Changing a nanobody against a PadR family regulator

The target was a PadR family transcriptional regulator: MAKSTTLLQGTLDLLILHSLGRGPLHGYAIAQTIHLLSDEVLTVEEGSLYPALYRLELDGALSSSWGLSENNRKAKYYEITRRGRKLIADQHQAWDRLSAAVDRVLARQPQ

The starting binder was a nanobody, numbered sequentially along its chain: QVQLVESGGGLVQAGGSLRLSCAASGRILSNGALGWFRQAPGKERESVAAIFLSDGSPHYADSVKGRFTISRDNSKNTVYLQMNSLKPEDTAVYYCAAIFFGSGEPGGITEYWGQGTQVTVSS

The predicted pose of the binder on its target:
């Protein structure tokens, strides 16, 4: 069985990078953006979100800085880099390939 | 609570190697990362390498890929940073960090930091 964590991480990276297309957001706002844009189908838990953000920052796709949130509390803001924007196309292609492969398996019946 | 103690820093000539150690004690959560950061004089602290605890995967900043290796001894809660082919620009205070994800609160991360160990690479 294919490892769902690997598949989820690749998909989540694309969604995070896309959500930052209009400027910096803190983590809660990123999760909320994904939730809203998916018509409330996708719920990204903090336990999945923040590891992906840290990994993307290490990879150079994001930069971060501390600031104040809407509630005047310390929050880490993330901003997509030029490298991050280039990665969107690669991640989208990987998703297209994976989703098409899954669809083919599901459409074909073993006996 | 987590406590982190770094060791292994020192003075080394360019092209040389050092191995940093970080002993972690306390409650290590499975959804987190153990990593290394560094700060050179007059610069902001930057992430160097991390091991993610959920799957054991290592990740590296571009500036150190191919030269540095992060590893973990699970039985001793110790994280290592093997630094090869050192350059003068690697000179910094190196900090071990434990970063835990998720809590339900805004911000969503908890960070614990070691005291730092000096690495100096002479040309």

Every structure and outcome here is a computer prediction, not a lab measurement.

E105Y was likely a wash, so the starting design stayed the baseline. Neither glutamate nor tyrosine made lasting contact with the target from this spot in the binder's CDR3 loop.

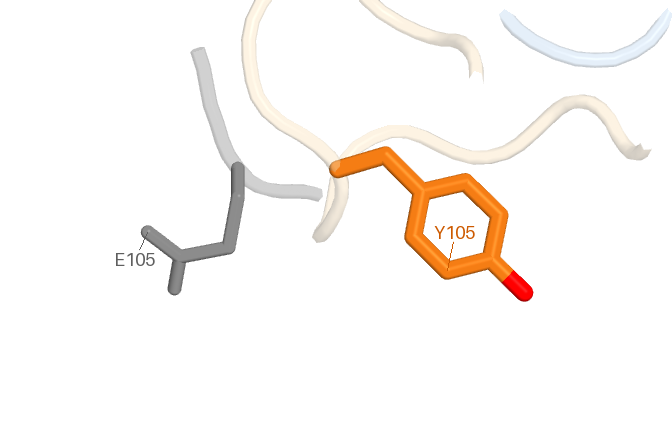
E105Y, with the old side chain gray and the new one orange; target residues, blue in other close-ups, are too distant to appear. Each close-up shows one of several predicted models, with close polar atoms joined by dashes; the description keeps to bonds found in a majority of the models.

F101I+S103G left the nanobody a much weaker predicted binder. In CDR3, Phe101 had rested against the target's Tyr50, Pro51 and Tyr54, while Ser103 had no steady partner. The mutant could not be placed reliably. Losing an aromatic ring beside those tyrosines is a plausible cause, though glycine may also have loosened the loop.

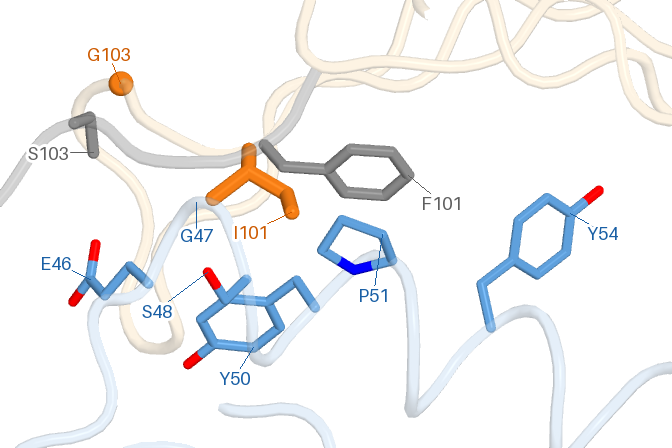
F101I+S103G laid onto the earlier pose, near target Tyr50, Pro51 and Tyr54.

The binder was changed by H59D, and predicted binding improved, making this the baseline. In CDR2, His59 had leaned on the target's Arg55. Aspartate instead lay against target Leu58, close to the like charge of the target's own Asp59. An acid might suit the neighborhood of Arg55, but the contacts did not explain the gain.

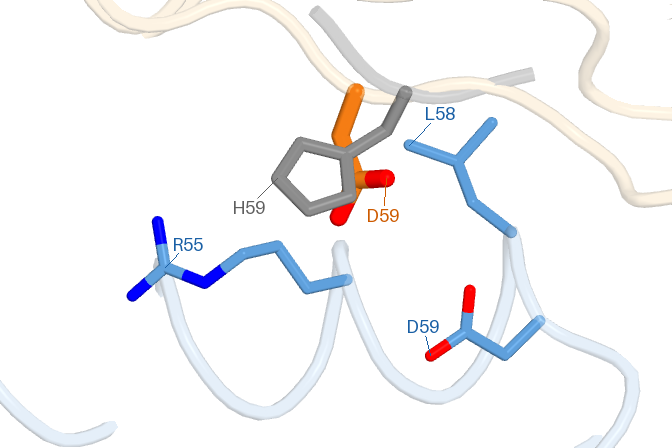
H59D with target Arg55, Leu58 and Asp59.

In the model, L29P+G102Y+G107F+I109S appeared to leave the binder far worse at binding. Its Gly107 backbone had hydrogen-bonded to target Tyr50, and its Ile109 had nestled against target Tyr50, Trp66 and Lys76. The other two positions had little or no contact. No dependable pose emerged, perhaps partly because small, polar serine could not replace isoleucine's packing.

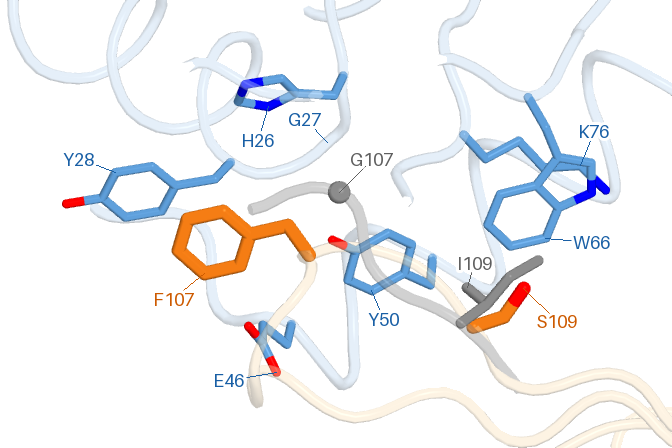
G107F+I109S laid onto the earlier pose, near target Tyr50, Trp66 and Lys76.

The D59E+G107F+I109D+E111D mutant was one to drop, with far poorer predicted binding. It had no convincing placement. Charge at the binder's hydrophobic position 109 may have been costly, as may shortening its Glu111, which had touched target Trp66 and formed a salt bridge with target Lys76.

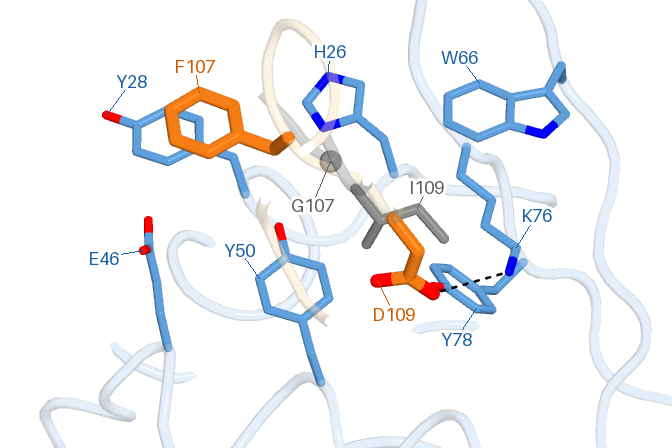
G107F+I109D with target Tyr50, Trp66 and Lys76.

G107E+I109V was likely an improvement, and became the baseline. The binder's new Glu107 formed a salt bridge with target Arg73 and paired backbone to backbone with Lys74 and Lys76 on the same strand. Val109 kept isoleucine's partners, and binder Phe101 regained a contact with target Tyr54 lost after H59D. Strand pairing is an attractive explanation, although the two changes arrived together.

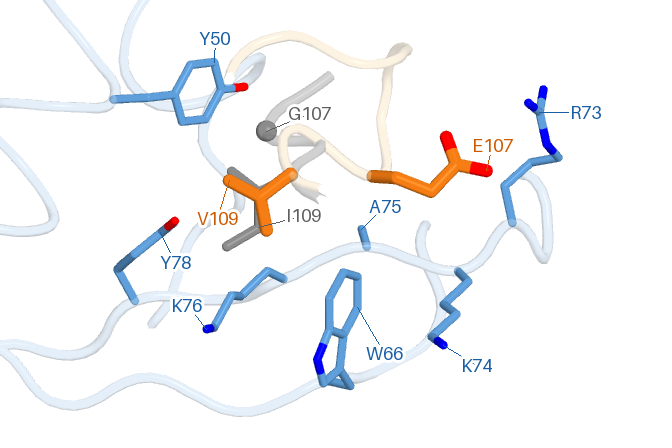
G107E+I109V with target Tyr50, Trp66, Arg73, Lys74 and Lys76.

D59H+G102Y+E107F+V109P left a weaker binder in the prediction. The binder's Tyr102 reached target Glu46 and Gly47, and its Phe107 spread over target His26, Ser69, Arg73 and Ala75. But position 107 lost its salt bridge and its backbone bond to target Lys74, binder Pro109 touched only target Tyr50, and the favorable H59D was undone. The added packing apparently could not compensate.

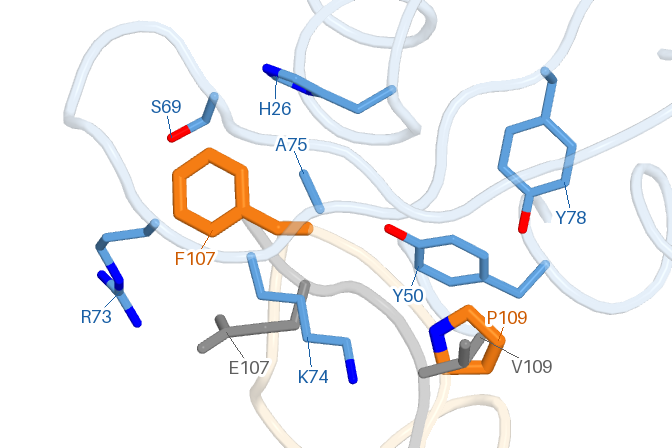
E107F+V109P with target His26, Tyr50, Ser69 and Arg73.

The binder was changed by G102H+E105F+P106F+E111W, and severe impairment of predicted binding followed. Its Pro106 had fitted against target His26, Ser69, Arg73 and Ala75, while its Glu111 had bonded to target Trp66 and Lys76. Four bulkier side chains may have crowded CDR3, and tryptophan cannot form a salt bridge, but the pose was too uncertain to tell.

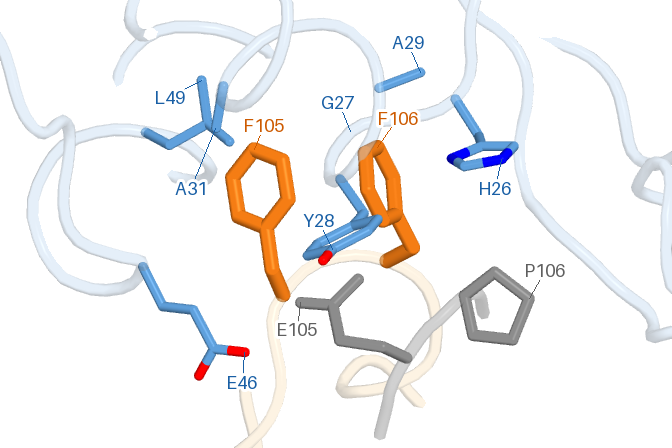
E105F+P106F laid onto the earlier pose, near target His26, Tyr28 and Glu46.

As modelled, S57K+D59S+I99V+P106K appeared to make binding far worse. Each changed binder position gave something up: 57 its hydrogen bond to target Arg55, 59 most of its contact with target Leu58, 99 most of its contact with target Tyr54, and 106 all its steady packing. Binder Glu107 also lost its strand pairing, suggesting that proline had helped shape the loop.

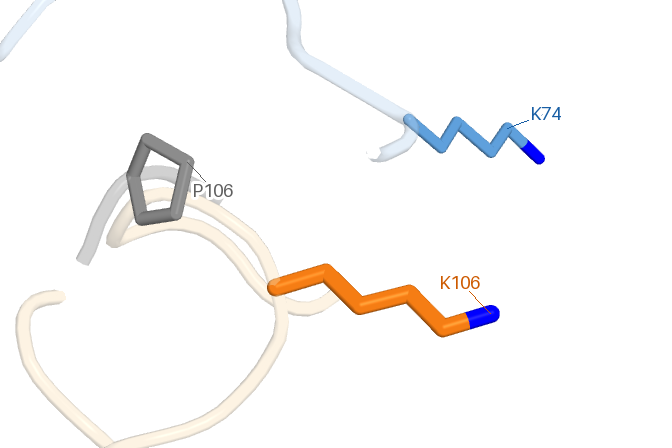
P106K with target Lys74.

The D59H+P106G+E107Y+V109M mutant was a discard, predicted to bind far less well. The binder's Gly106 only grazed the target, and its Met109 kept only target Tyr50. Its Tyr107 lay against target Arg73 and Ala75 without glutamate's salt bridge or backbone bonds. Together, the changes seemed to loosen CDR3 from the target's strands.

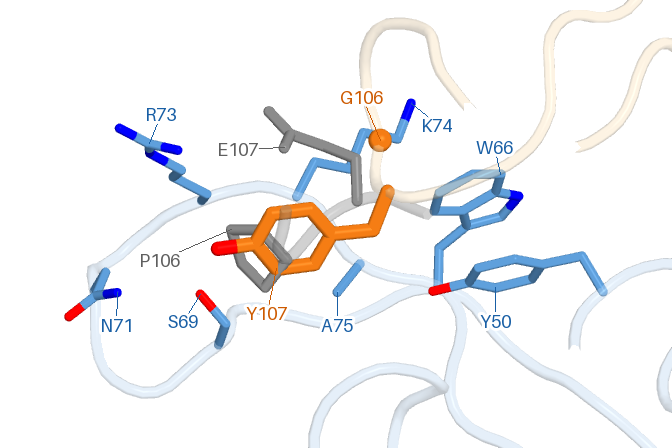
P106G+E107Y with target Trp66, Arg73, Lys74 and Ala75.

E107D was likely a setback. Aspartate kept the charge but was one carbon shorter, and it merely brushed the target, losing both the salt bridge to Arg73 and the backbone bonds to Lys74 and Lys76. Reach therefore seemed to matter at this binder position.

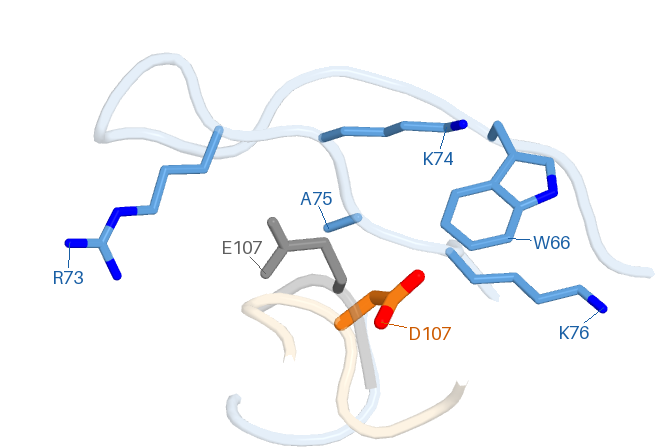
E107D with target Trp66, Arg73, Lys74 and Lys76.

D59H+E105G left the nanobody a weaker predicted binder. Its His59 traded target Leu58 for Arg55, and its Gly105 lost most of glutamate's contact with target Tyr28. Removing a like charge near target Glu46 and gaining hydrogen bonds elsewhere did not rescue it. Reversing H59D could alone account for the decline.

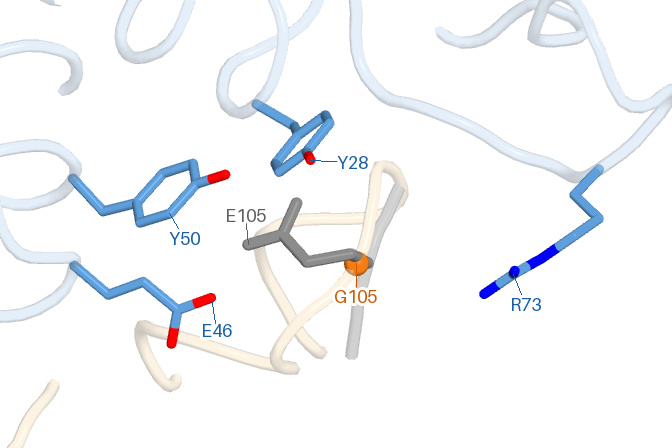
E105G with target Tyr28, Glu46, Tyr50 and Arg73.

The binder was changed by D59H+E105R+E107F+V109E, and computed binding fell sharply. No trustworthy pose remained. The mutant removed the glutamate that had paired with target Arg73 and put an acid where valine had met target Tyr50 and Trp66, either of which could have contributed.

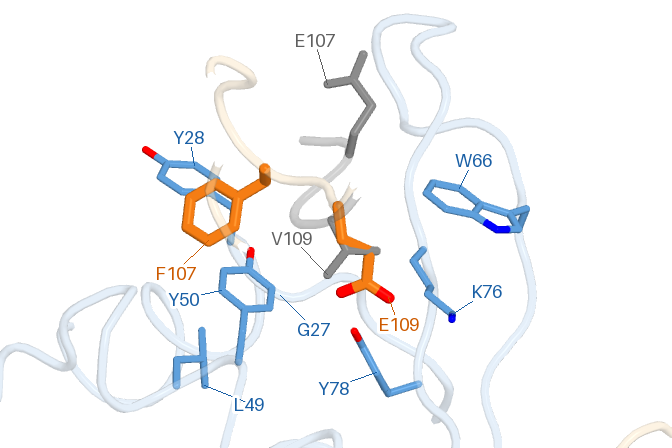
E107F+V109E laid onto the earlier pose, near target Tyr50, Trp66 and Lys76.

In the model, E107F appeared to leave the binder worse at binding. Phenylalanine found target Tyr28 and made a backbone hydrogen bond to target Tyr50, but the salt bridge and strand pairing disappeared. A ring seemed a poor trade for glutamate's combination of length and charge.

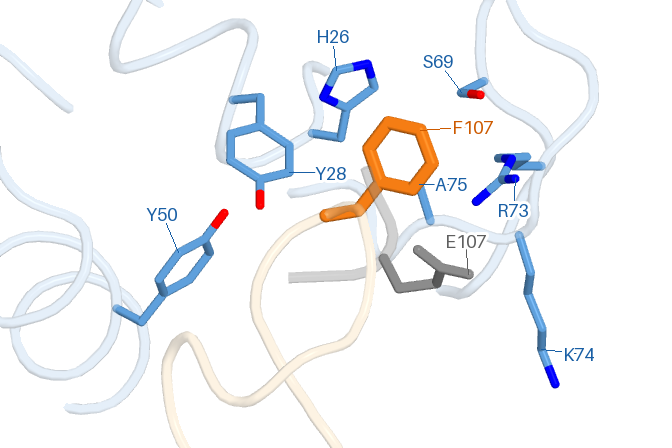
E107F with target Tyr28, Tyr50, Arg73 and Lys74.

The L29Y+G102R+P106Y+V109P mutant was a keeper, predicted to bind better, and became the baseline. The binder's Tyr106 settled against target Trp66 and Lys74, and its Pro109 against target Tyr50 and Lys76. Its Tyr29 had no steady partner and its Arg102 only skimmed the surface. New hydrogen bonds linked binder Asn31 to the backbone of target Gly47, and binder Ser103 to target Glu46. The loop may have found a better fit while keeping its strand pairing, but no single change can take the credit.

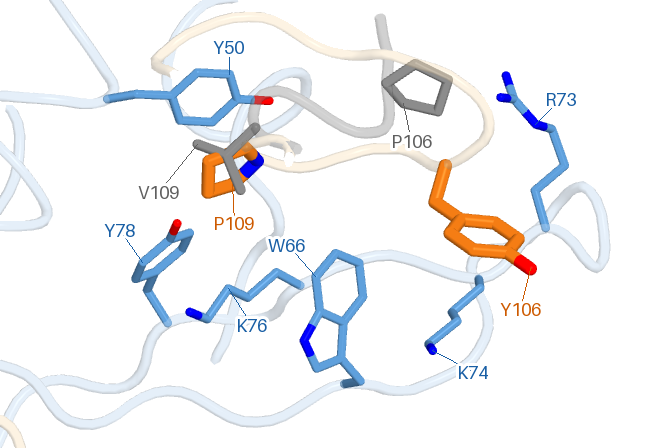
P106Y+V109P with target Tyr50, Trp66, Lys74 and Lys76.

D59H+R102D was likely a step back. In this baseline, binder Asp59 had a salt bridge with target Arg55, which histidine replaced with simple packing. Binder Ser57 lost its hydrogen bond to that arginine too. Binder Asp102 grazed target Glu46, which lost a hydrogen bond to binder Ser103. Repulsion between the acids may have added to the cost of restoring histidine.

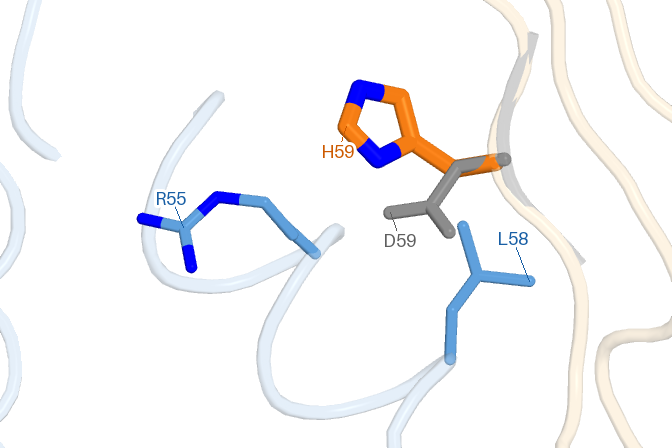
D59H with target Arg55 and Leu58.

The best design overall carried L29Y+H59D+G102R+P106Y+G107E+I109P, with a confidently modelled interface and far better predicted binding than the start: QVQLVESGGGLVQAGGSLRLSCAASGRIYSNGALGWFRQAPGKERESVAAIFLSDGSPDYADSVKGRFTISRDNSKNTVYLQMNSLKPEDTAVYYCAAIFFRSGEYEGPTEYWGQGTQVTVSS

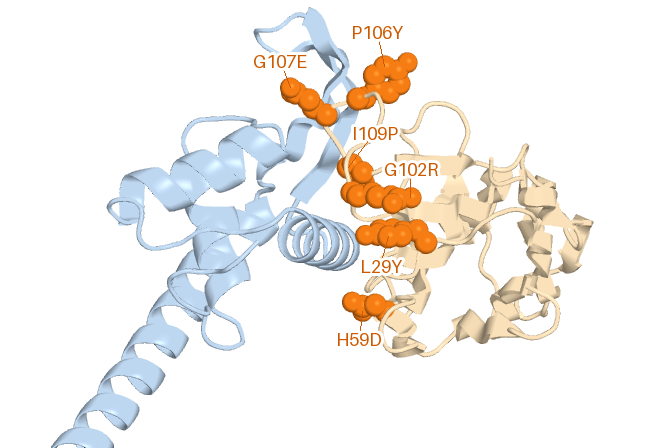
The final complex, with the target pale blue, the binder pale orange and side chains that differ from the start as orange spheres.

The predictions favor a binder that covers the target's helical patch at Tyr50, Pro51 and Tyr54 with aromatic and hydrophobic side chains, here chiefly Phe37, Phe52, Ile99 and Phe101. Near target Arg55, they prefer aspartate to histidine at binder position 59, with binder Ser57 supplying a hydrogen bond.

Along the target's strands, they favor glutamate at binder position 107, with its backbone paired to target Lys74 and Lys76. That pairing persisted in the best design, whereas the salt bridge to target Arg73 was not among its final contacts. Around it, the favored binders had proline or tyrosine at 106, a compact nonpolar residue such as valine or proline at 109, and Glu111 facing target Trp66 and Lys76.

The clearest things to avoid in the binder are aspartate or phenylalanine at 107 and histidine at 59. Polar or acidic residues at 109, glycine or lysine at 106, and replacements for Phe101 or Glu111 also fared badly in the predictions, though each was tried only alongside other changes.